User: What surface of HybE, a [NiFe]-hydrogenase assembly chaperone from Burkholderiales, does this 75-residue minibinder cover?

Target: MKPLLEPRVQALVAYFERVQAERMQGIPLLNAALRVEAIGFEWSTTEGDDPVAEGVLITPWFMSLVRLPALALPHHGRVGRSFVRDFGSERFDFIGAHDPAIGYHETCALFSPMGEFATQALARETARQGLALTRPAPQGTPPPVPSRRAFFLGGRA

Starting binder: MSKEEKLEKLDKAYEEFVKALEKLKRELASGNVSPEELKRLKRELRRAYKNLEKAFEEYFEDPPMKFSSSNPYLQ

Co-folded model of the target and the binder:
Amino acid sequence: MKPLLEPRVQALVAYFERVQAERMQGIPLLNAALRVEAIGFEWSTTEGDDPVAEGVLITPWFMSLVRLPALALPHHGRVGRSFVRDFGSERFDFIGAHDPAIGYHETCALFSPMGEFATQALARETARQGLALTRPAPQGTPPPVPSRRAFFLGGRA
Amino acid sequence: MSKEEKLEKLDKAYEEFVKALEKLKRELASGNVSPEELKRLKRELRRAYKNLEKAFEEYFEDPPMKFSSSNPYLQ
């Protein structure tokens, strides 16, 4: 049985809206210009019995690639552990997380904190651009100049 | 360390991160930064980012997100 994508993604959004309301009060790095928003989620094209929704989540304190299983699964000890996962046509290090409302899920932070985003529209554009780097380019579009690793993982010494 | 002390540390770490980032942005906009000075500014920003991550993780018992090993501000 395959659950609908939209209700699953809305549960993810609602969870982080609750985290914002309940845990982020008074935290100086919270960007009040932003709101929780899911960008470009779609089911994985990878074959298997365990469908995973892939997209970008914007919040007032981080922006992450998210792998969200179709079912609210147990974590089986994976919380805080790092795994190399496919995301679209790319591979990233994801960290396991869990909450009873959405179950096991995995994230790869693109930005934290979010202070450079003055508006939701700017954050949304950045999320769409990052997501496009993970998906097959439309025919005739030049490849992005920066490597996908440097863009998403940043410059490390 | 008390919760109040951890929040104060987080606040200071965030202030230092913002200062380091704004300094890097200002020097880049000037057009007069040497490669060596740029390296120093990036190293300072990297340290401030790591300190922010640490202070965030110390403040929250179950942090509401994990900083990645990447640092997108040091592109």
């Amino acid at each position: 049985m395959k659950p609908l994508l939209e209700p699953r993604v809305q549960a993810l959004v609602a969870y982080f809206e609750r985290v914002q309301a309940e845990r982020m009060q008074g935290i100086p790095l919270l960007n009040a210009a932003l709101r929780v928003e899911a960008i470009g989620f779609e089911w994985s094209t990878t074959e298997g019995d365990d469908p995973v929704a892939e997209g970008v989540l914007i919040t007032p304190w981080f922006m992450s690639l998210v792998r969200l299983p179709a079912l609210a699964l147990p974590h089986h000890g994976r919380v805080g552990r790092s795994f190399v996962r496919d995301f679209g046509s790319e591979r990233f290090d994801f960290i396991g997380a869990h909450d009873p409302a959405i179950g096991y899920h995995e994230t790869c932070a693109l930005f934290s904190p979010m202070g450079e985003f003055a508006t939701q529209a700017l954050a949304r554009e950045t999320a769409r651009q990052g997501l496009a780097l993970t998906r097959p380019a439309p025919q005739g579009t030049p490849p992005p100049v920066p490597s996908r690793r440097a863009f998403f993982l940043g410059g490390r010494a | 360390m008390s919760k109040e002390e951890k929040l104060e540390k987080l606040d200071k770490a965030y202030e230092e991160f913002v200062k380091a980032l704004e300094k890097l942005k200002r020097e880049l906009a000037s057009g007069n930064v040497s490669p060596e000075e740029l390296k120093r500014l990036k190293r300072e920003l990297r340290r401030a980012y790591k300190n922010l991550e640490k202070a965030f993780e110390e403040y929250f018992e179950d942090p509401p997100m994990k900083f990645s090993s990447s640092n997108p501000y040091l592109q």

Model: The binder's two helices cover the target's loop residues Ile27, Pro28, Leu29 and Pro113. Its tail runs past the target's Arg23 and Trp61 to strand residues Ile95, Ala109 and Phe111. All structures and binding effects here are computed, with nothing measured experimentally.

User: What does Y14W/F67L do?

Model: Predicted affinity is much lower. The binder's Tyr14, in helix 1, rests against the target's Pro28, Leu29 and Pro113, while its Phe67 only grazes the tail's binding surface. The mutant has no reliable pose, so neither substitution can be singled out.

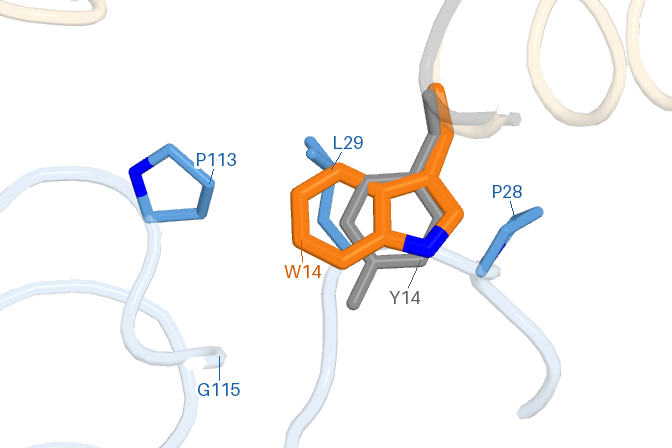
Y14W is shown with the old side chain in gray, the new in orange, and target Pro28, Leu29 and Pro113 in blue. These views use one predicted model apiece and draw its polar contacts as dashes; a bond that most other predictions lack is treated as absent in the text.

User: And Y14W/F60Y?

Model: This pair has lower predicted affinity. The binder's Trp14 keeps tyrosine's partners and hydrogen-bonds to the target's Pro28 backbone. Its Tyr60 bonds to the target's Arg23 backbone but loses phenylalanine's contact with Met24. Extra hydrogen bonds need not pay, perhaps because polar groups must first shed water.

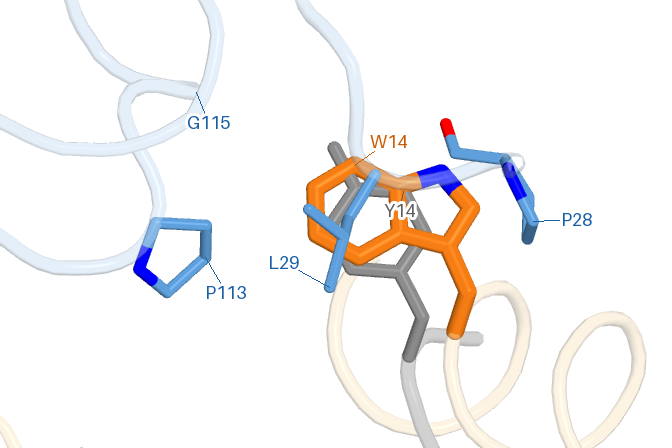
Y14W appears beside target Pro28, Leu29 and Pro113.

User: What about F17I?

Model: Predicted affinity falls sharply. In helix 1, the binder's Phe17 lies against the target's Pro113, whereas isoleucine makes no lasting contact. Aromatic faces suit proline rings, and the shorter, branched side chain probably cannot reach.

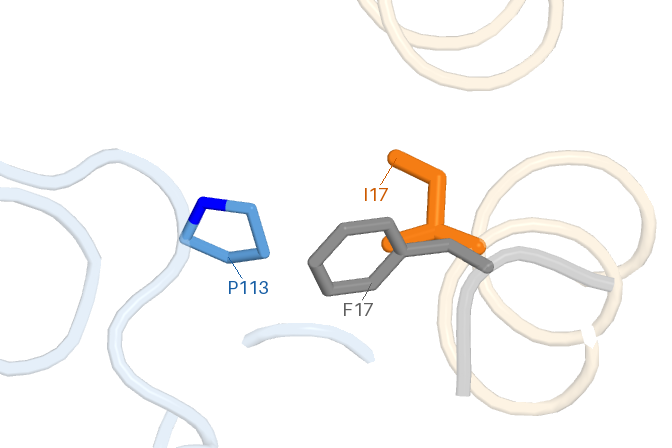
F17I is drawn with target Pro113.

User: How does R46Y fare?

Model: Predicted affinity is about the same. Neither side chain at this helix 2 position holds on to the target. Elsewhere, the binder's Leu21 gains contact with the target's Glu116, and its Tyr49 loses a backbone bond to the target's Ser112.

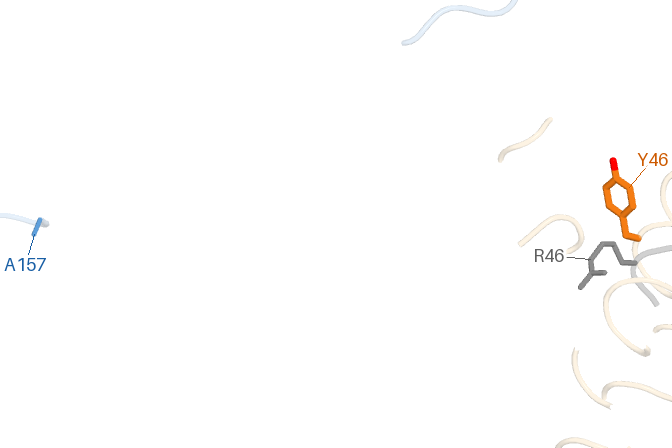
R46Y is shown with target Ala157.

User: And L10W/F17L?

Model: The mutant is much lower in predicted affinity, with no dependable pose. The binder's Leu10 originally touches the target's Ile27 and Pro28. Tryptophan may crowd that spot, and removing the binder's Phe17 ring may again hurt, but the effects are inseparable.

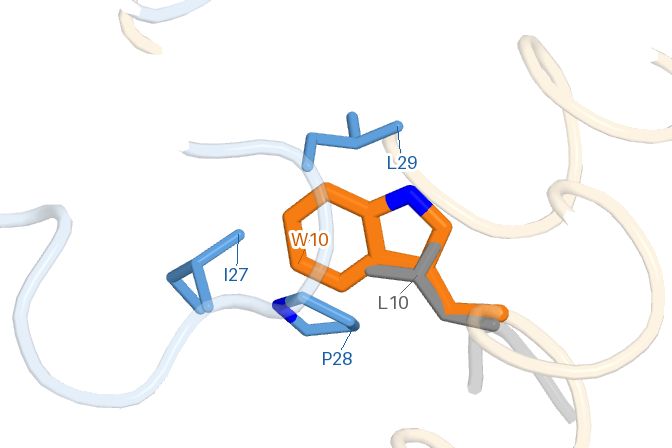
L10W appears beside target Ile27, Pro28 and Leu29.

User: What happens with S68D/Y73G in the tail?

Model: Predicted affinity is lower, and the binder shifts. Its Ser68 had hydrogen-bonded to the target's Ala109 backbone, while its Tyr73 touched the target's Phe111 and Glu116 and bonded to the Pro113 backbone. Neither replacement keeps steady contact, which plausibly loosens the tail.

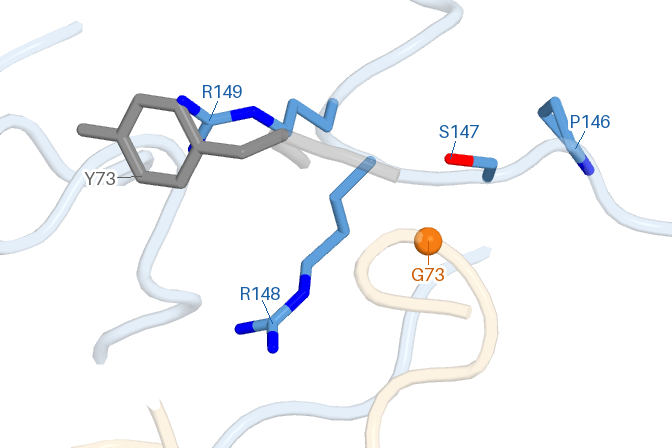
Y73G is shown near target Arg148 and Arg149, with the old binder overlaid on the new pose.

User: What about L10Y/S70D?

Model: Predicted affinity drops steeply, and no trustworthy pose emerges. The binder's Ser70 only brushes the target, around Ala109. A charge there or a bulkier replacement for the binder's Leu10 could be responsible.

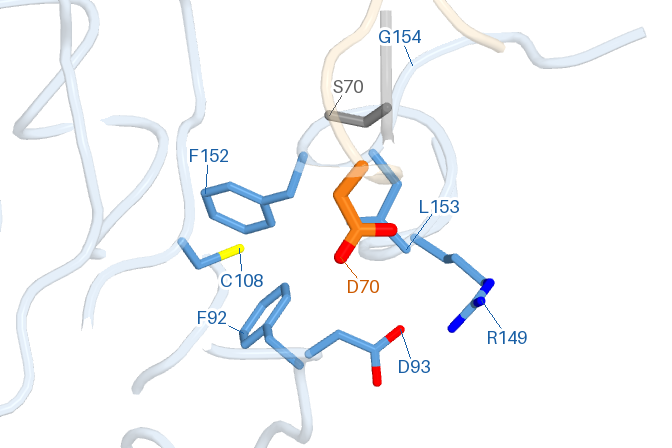
S70D is overlaid on the earlier pose near target Phe92, Asp93 and Cys108.

User: And Y59W/S68N?

Model: The result is lower predicted affinity, with a shifted pose. The binder's Trp59, in helix 2, touches the target's Ile27 as tyrosine did. Its Asn68 still meets the target's Ala109 but lacks serine's backbone bond. Either change could matter.

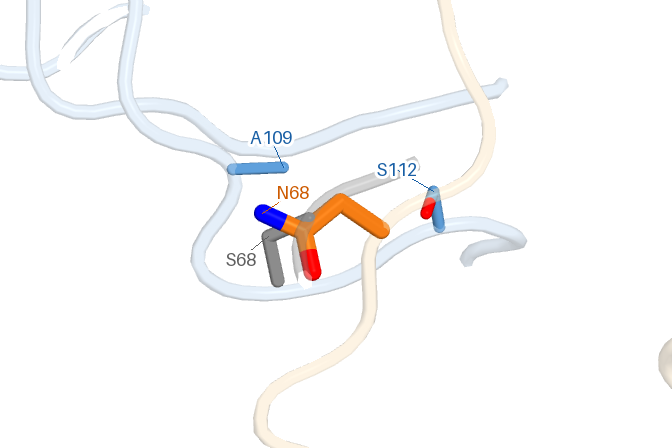
S68N is drawn with target Ala109 and Ser112.

User: What does L10N do?

Model: It lowers predicted affinity. The binder's Asn10 touches the target's Pro28 but loses Ile27, and contacts gained elsewhere do not compensate. A polar amide is probably a poorer match than leucine for this greasy loop.

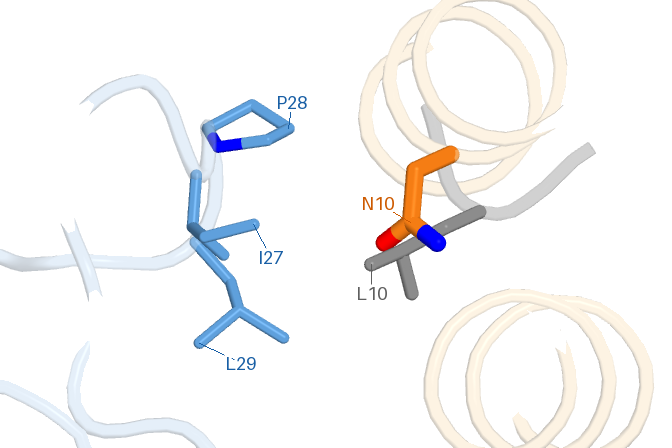
L10N appears beside target Ile27, Pro28 and Leu29.

User: And Y49H?

Model: Predicted affinity is essentially unchanged. At this helix 2 position, histidine preserves tyrosine's hydrogen bond to the target's Ser112 backbone, so either polar ring seems adequate.

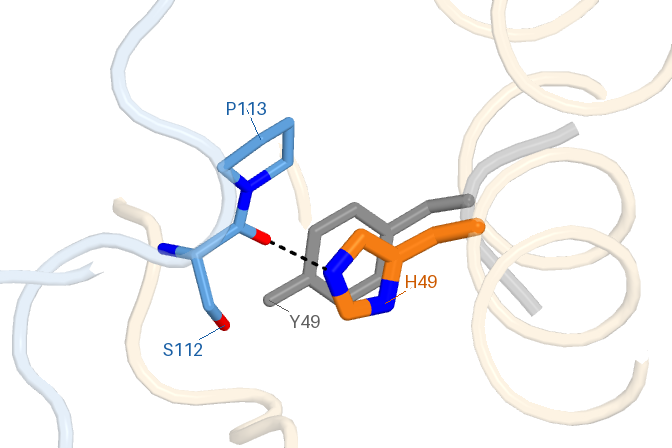
Y49H is shown with target Ser112 and Pro113.

User: How about L52E/P64V?

Model: Predicted affinity is far lower, without a credible pose. The binder's Leu52 normally meets the target's Pro113, and its Pro64 nestles against the target's Val19, Arg23 and Trp61. Burying a charge or losing proline's rigidity could each be costly.

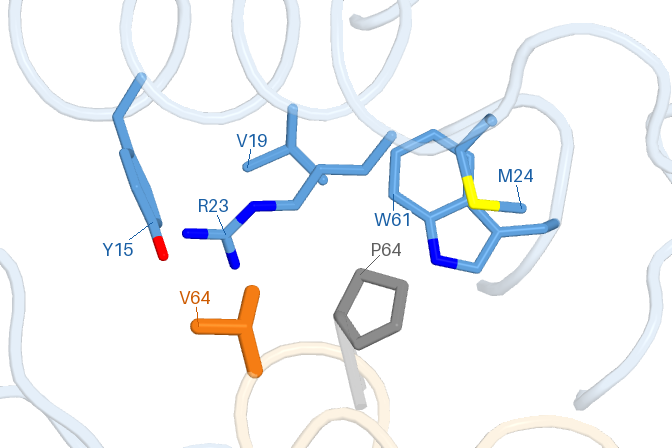
P64V is drawn among target Val19, Arg23 and Trp61.

User: And Y14F/Y49V?

Model: Much lower predicted affinity comes with a displaced pose. The binder's Phe14 retains tyrosine's partners, while its Val49 cannot bond to the target's Ser112. R46Y loses that bond without penalty, so its loss alone is an unlikely explanation.

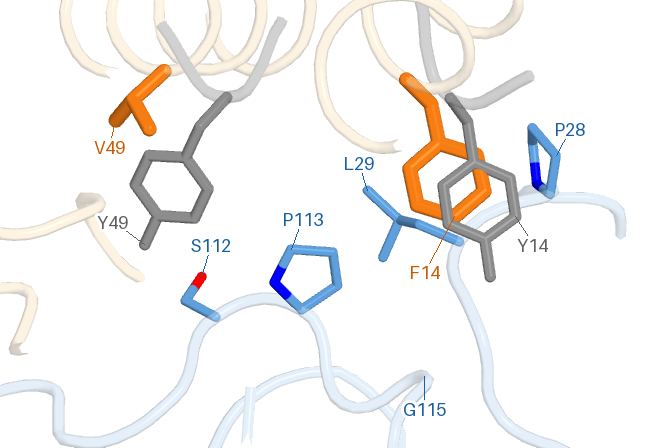
Y14F/Y49V appears with target Pro28, Leu29, Ser112 and Pro113.

User: What about F56K/F60T?

Model: Predicted affinity is far lower, and the binder's placement is uncertain. Its Phe56 had covered the target's Leu29, and its Phe60 the target's Arg23, Met24 and Ile27. Charged and small polar replacements probably strip away much of that hydrophobic packing.

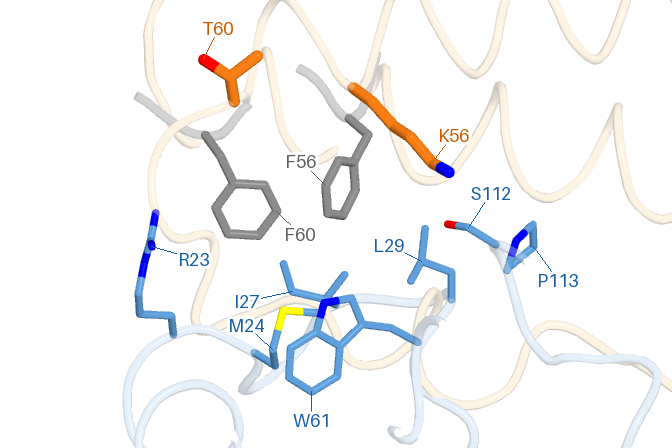
F56K/F60T is overlaid on the earlier pose beside target Arg23, Met24, Ile27 and Leu29.

User: How does P72L/Y73Q fare?

Model: Predicted affinity is higher, making this the best design so far. The binder's Pro72 hardly met the target. Its Leu72 lies against the target's Leu110 and Phe152 and forms a main-chain hydrogen bond with Leu110, plausibly using the backbone NH that proline lacks. The binder's Gln73 keeps contact with the target's Phe111 and bonds to the Ser112 backbone as well as that of Pro113. Either substitution may contribute.

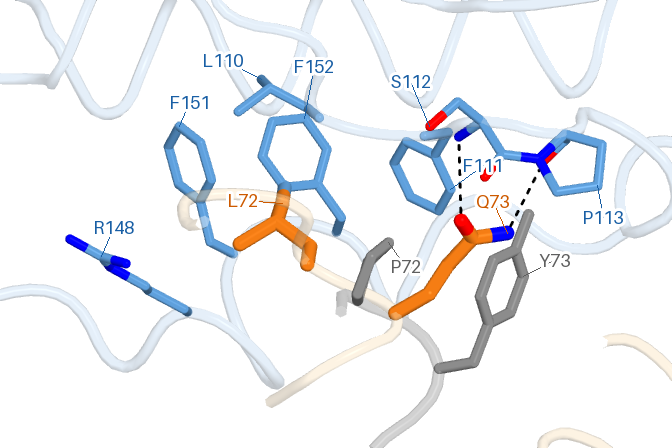
P72L/Y73Q is shown with target Leu110, Phe111, Ser112 and Pro113.

User: What does adding S70N to that design do?

Model: It raises predicted affinity and is carried forward. Where serine only skimmed the surface, the binder's Asn70 hydrogen-bonds to the target's Asp93 backbone and touches Cys108. The longer amide seems to reach the strand, although the binder's Tyr49 loses its bond to the target's Ser112.

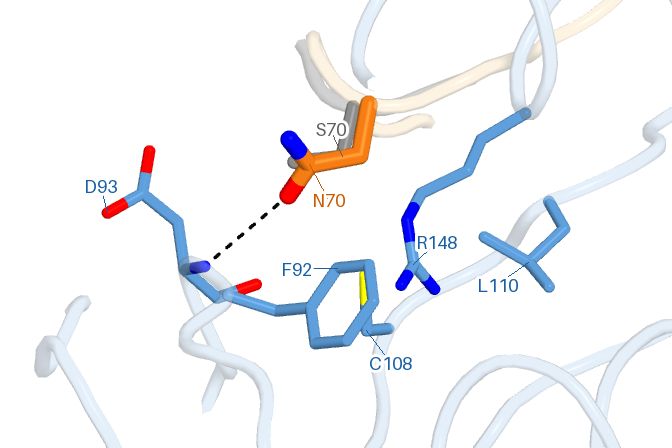
S70N appears beside target Asp93, Cys108 and Leu110.

User: And S68Y/N70Y on top of that?

Model: Predicted affinity is far below that of the best design so far. The pose moves, with the binder's Tyr68 touching the target's Ile95 instead of Ala109. The binder's Tyr70 loses the bond to the target's Asp93, and its Leu72 leaves the target's Leu110. The two rings may be too bulky here.

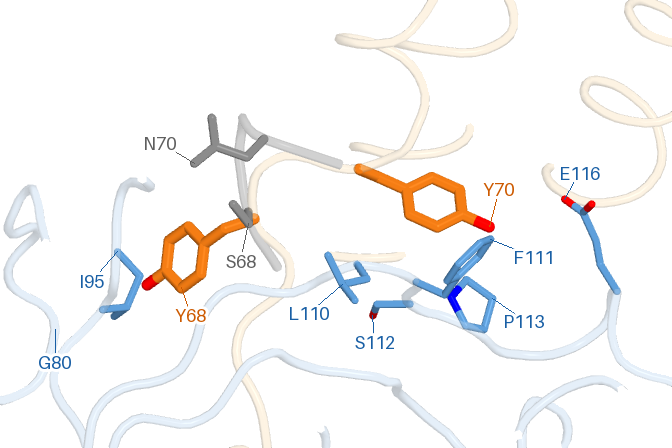
S68Y/N70Y is shown near target Ile95 and Leu110, with the old binder overlaid on the new pose.

User: What about L28K/V33I?

Model: This mutant has higher predicted affinity than the best design so far and replaces it. Binder positions 28, in helix 1, and 33, in the following loop, make no persistent target contact before or after, so the contacts leave the gain unexplained.

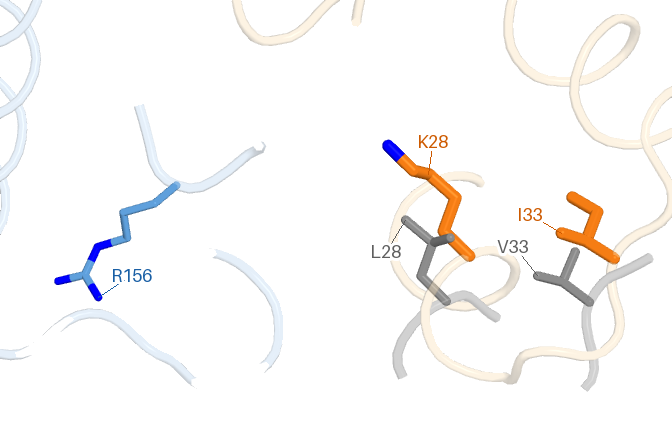
L28K/V33I is drawn with target Arg156.

User: Which design is best overall?

Model: It carries L28K/V33I/S70N/P72L/Y73Q. Its predicted affinity is much higher than the starting binder's, and its interface is modelled with confidence.

Final binder: MSKEEKLEKLDKAYEEFVKALEKLKREKASGNISPEELKRLKRELRRAYKNLEKAFEEYFEDPPMKFSSNNLQLQ

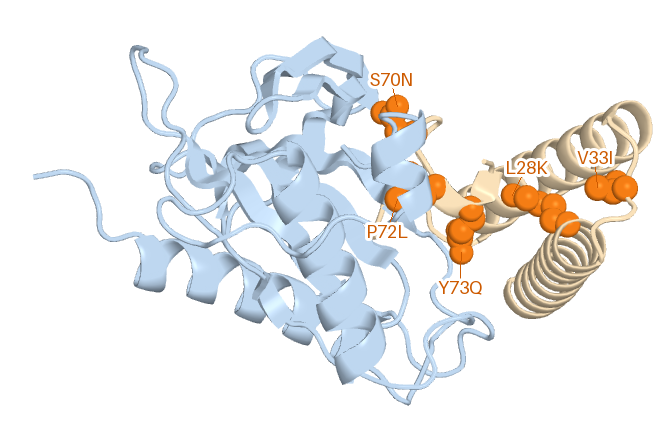
The final complex shows the target in pale blue, the binder in pale orange and the changed side chains as orange spheres.

User: So what does this target want from a binder?

Model: The predictions favor aromatic and hydrophobic cover for the target's Ile27, Pro28, Leu29 and Pro113, supplied by the binder's Tyr14, Phe17, Leu52, Phe56, Tyr59 and Phe60. Phe17 has the clearest individual support. The binder's Pro64 and Met65 continue that cover over the target's Trp61.

Along the tail, they favor a small serine at binder position 68 and side chains or backbone groups that bond to the target's main chain: Asn70 to the target's Asp93, Leu72 to its Leu110, and Gln73 to its Ser112 and Pro113.

They disfavor an isoleucine in place of the binder's Phe17 and an asparagine in place of its Leu10. On the less certain evidence of paired substitutions, they also argue against charges in the hydrophobic patch and bulky rings at binder positions 10, 68 and 70.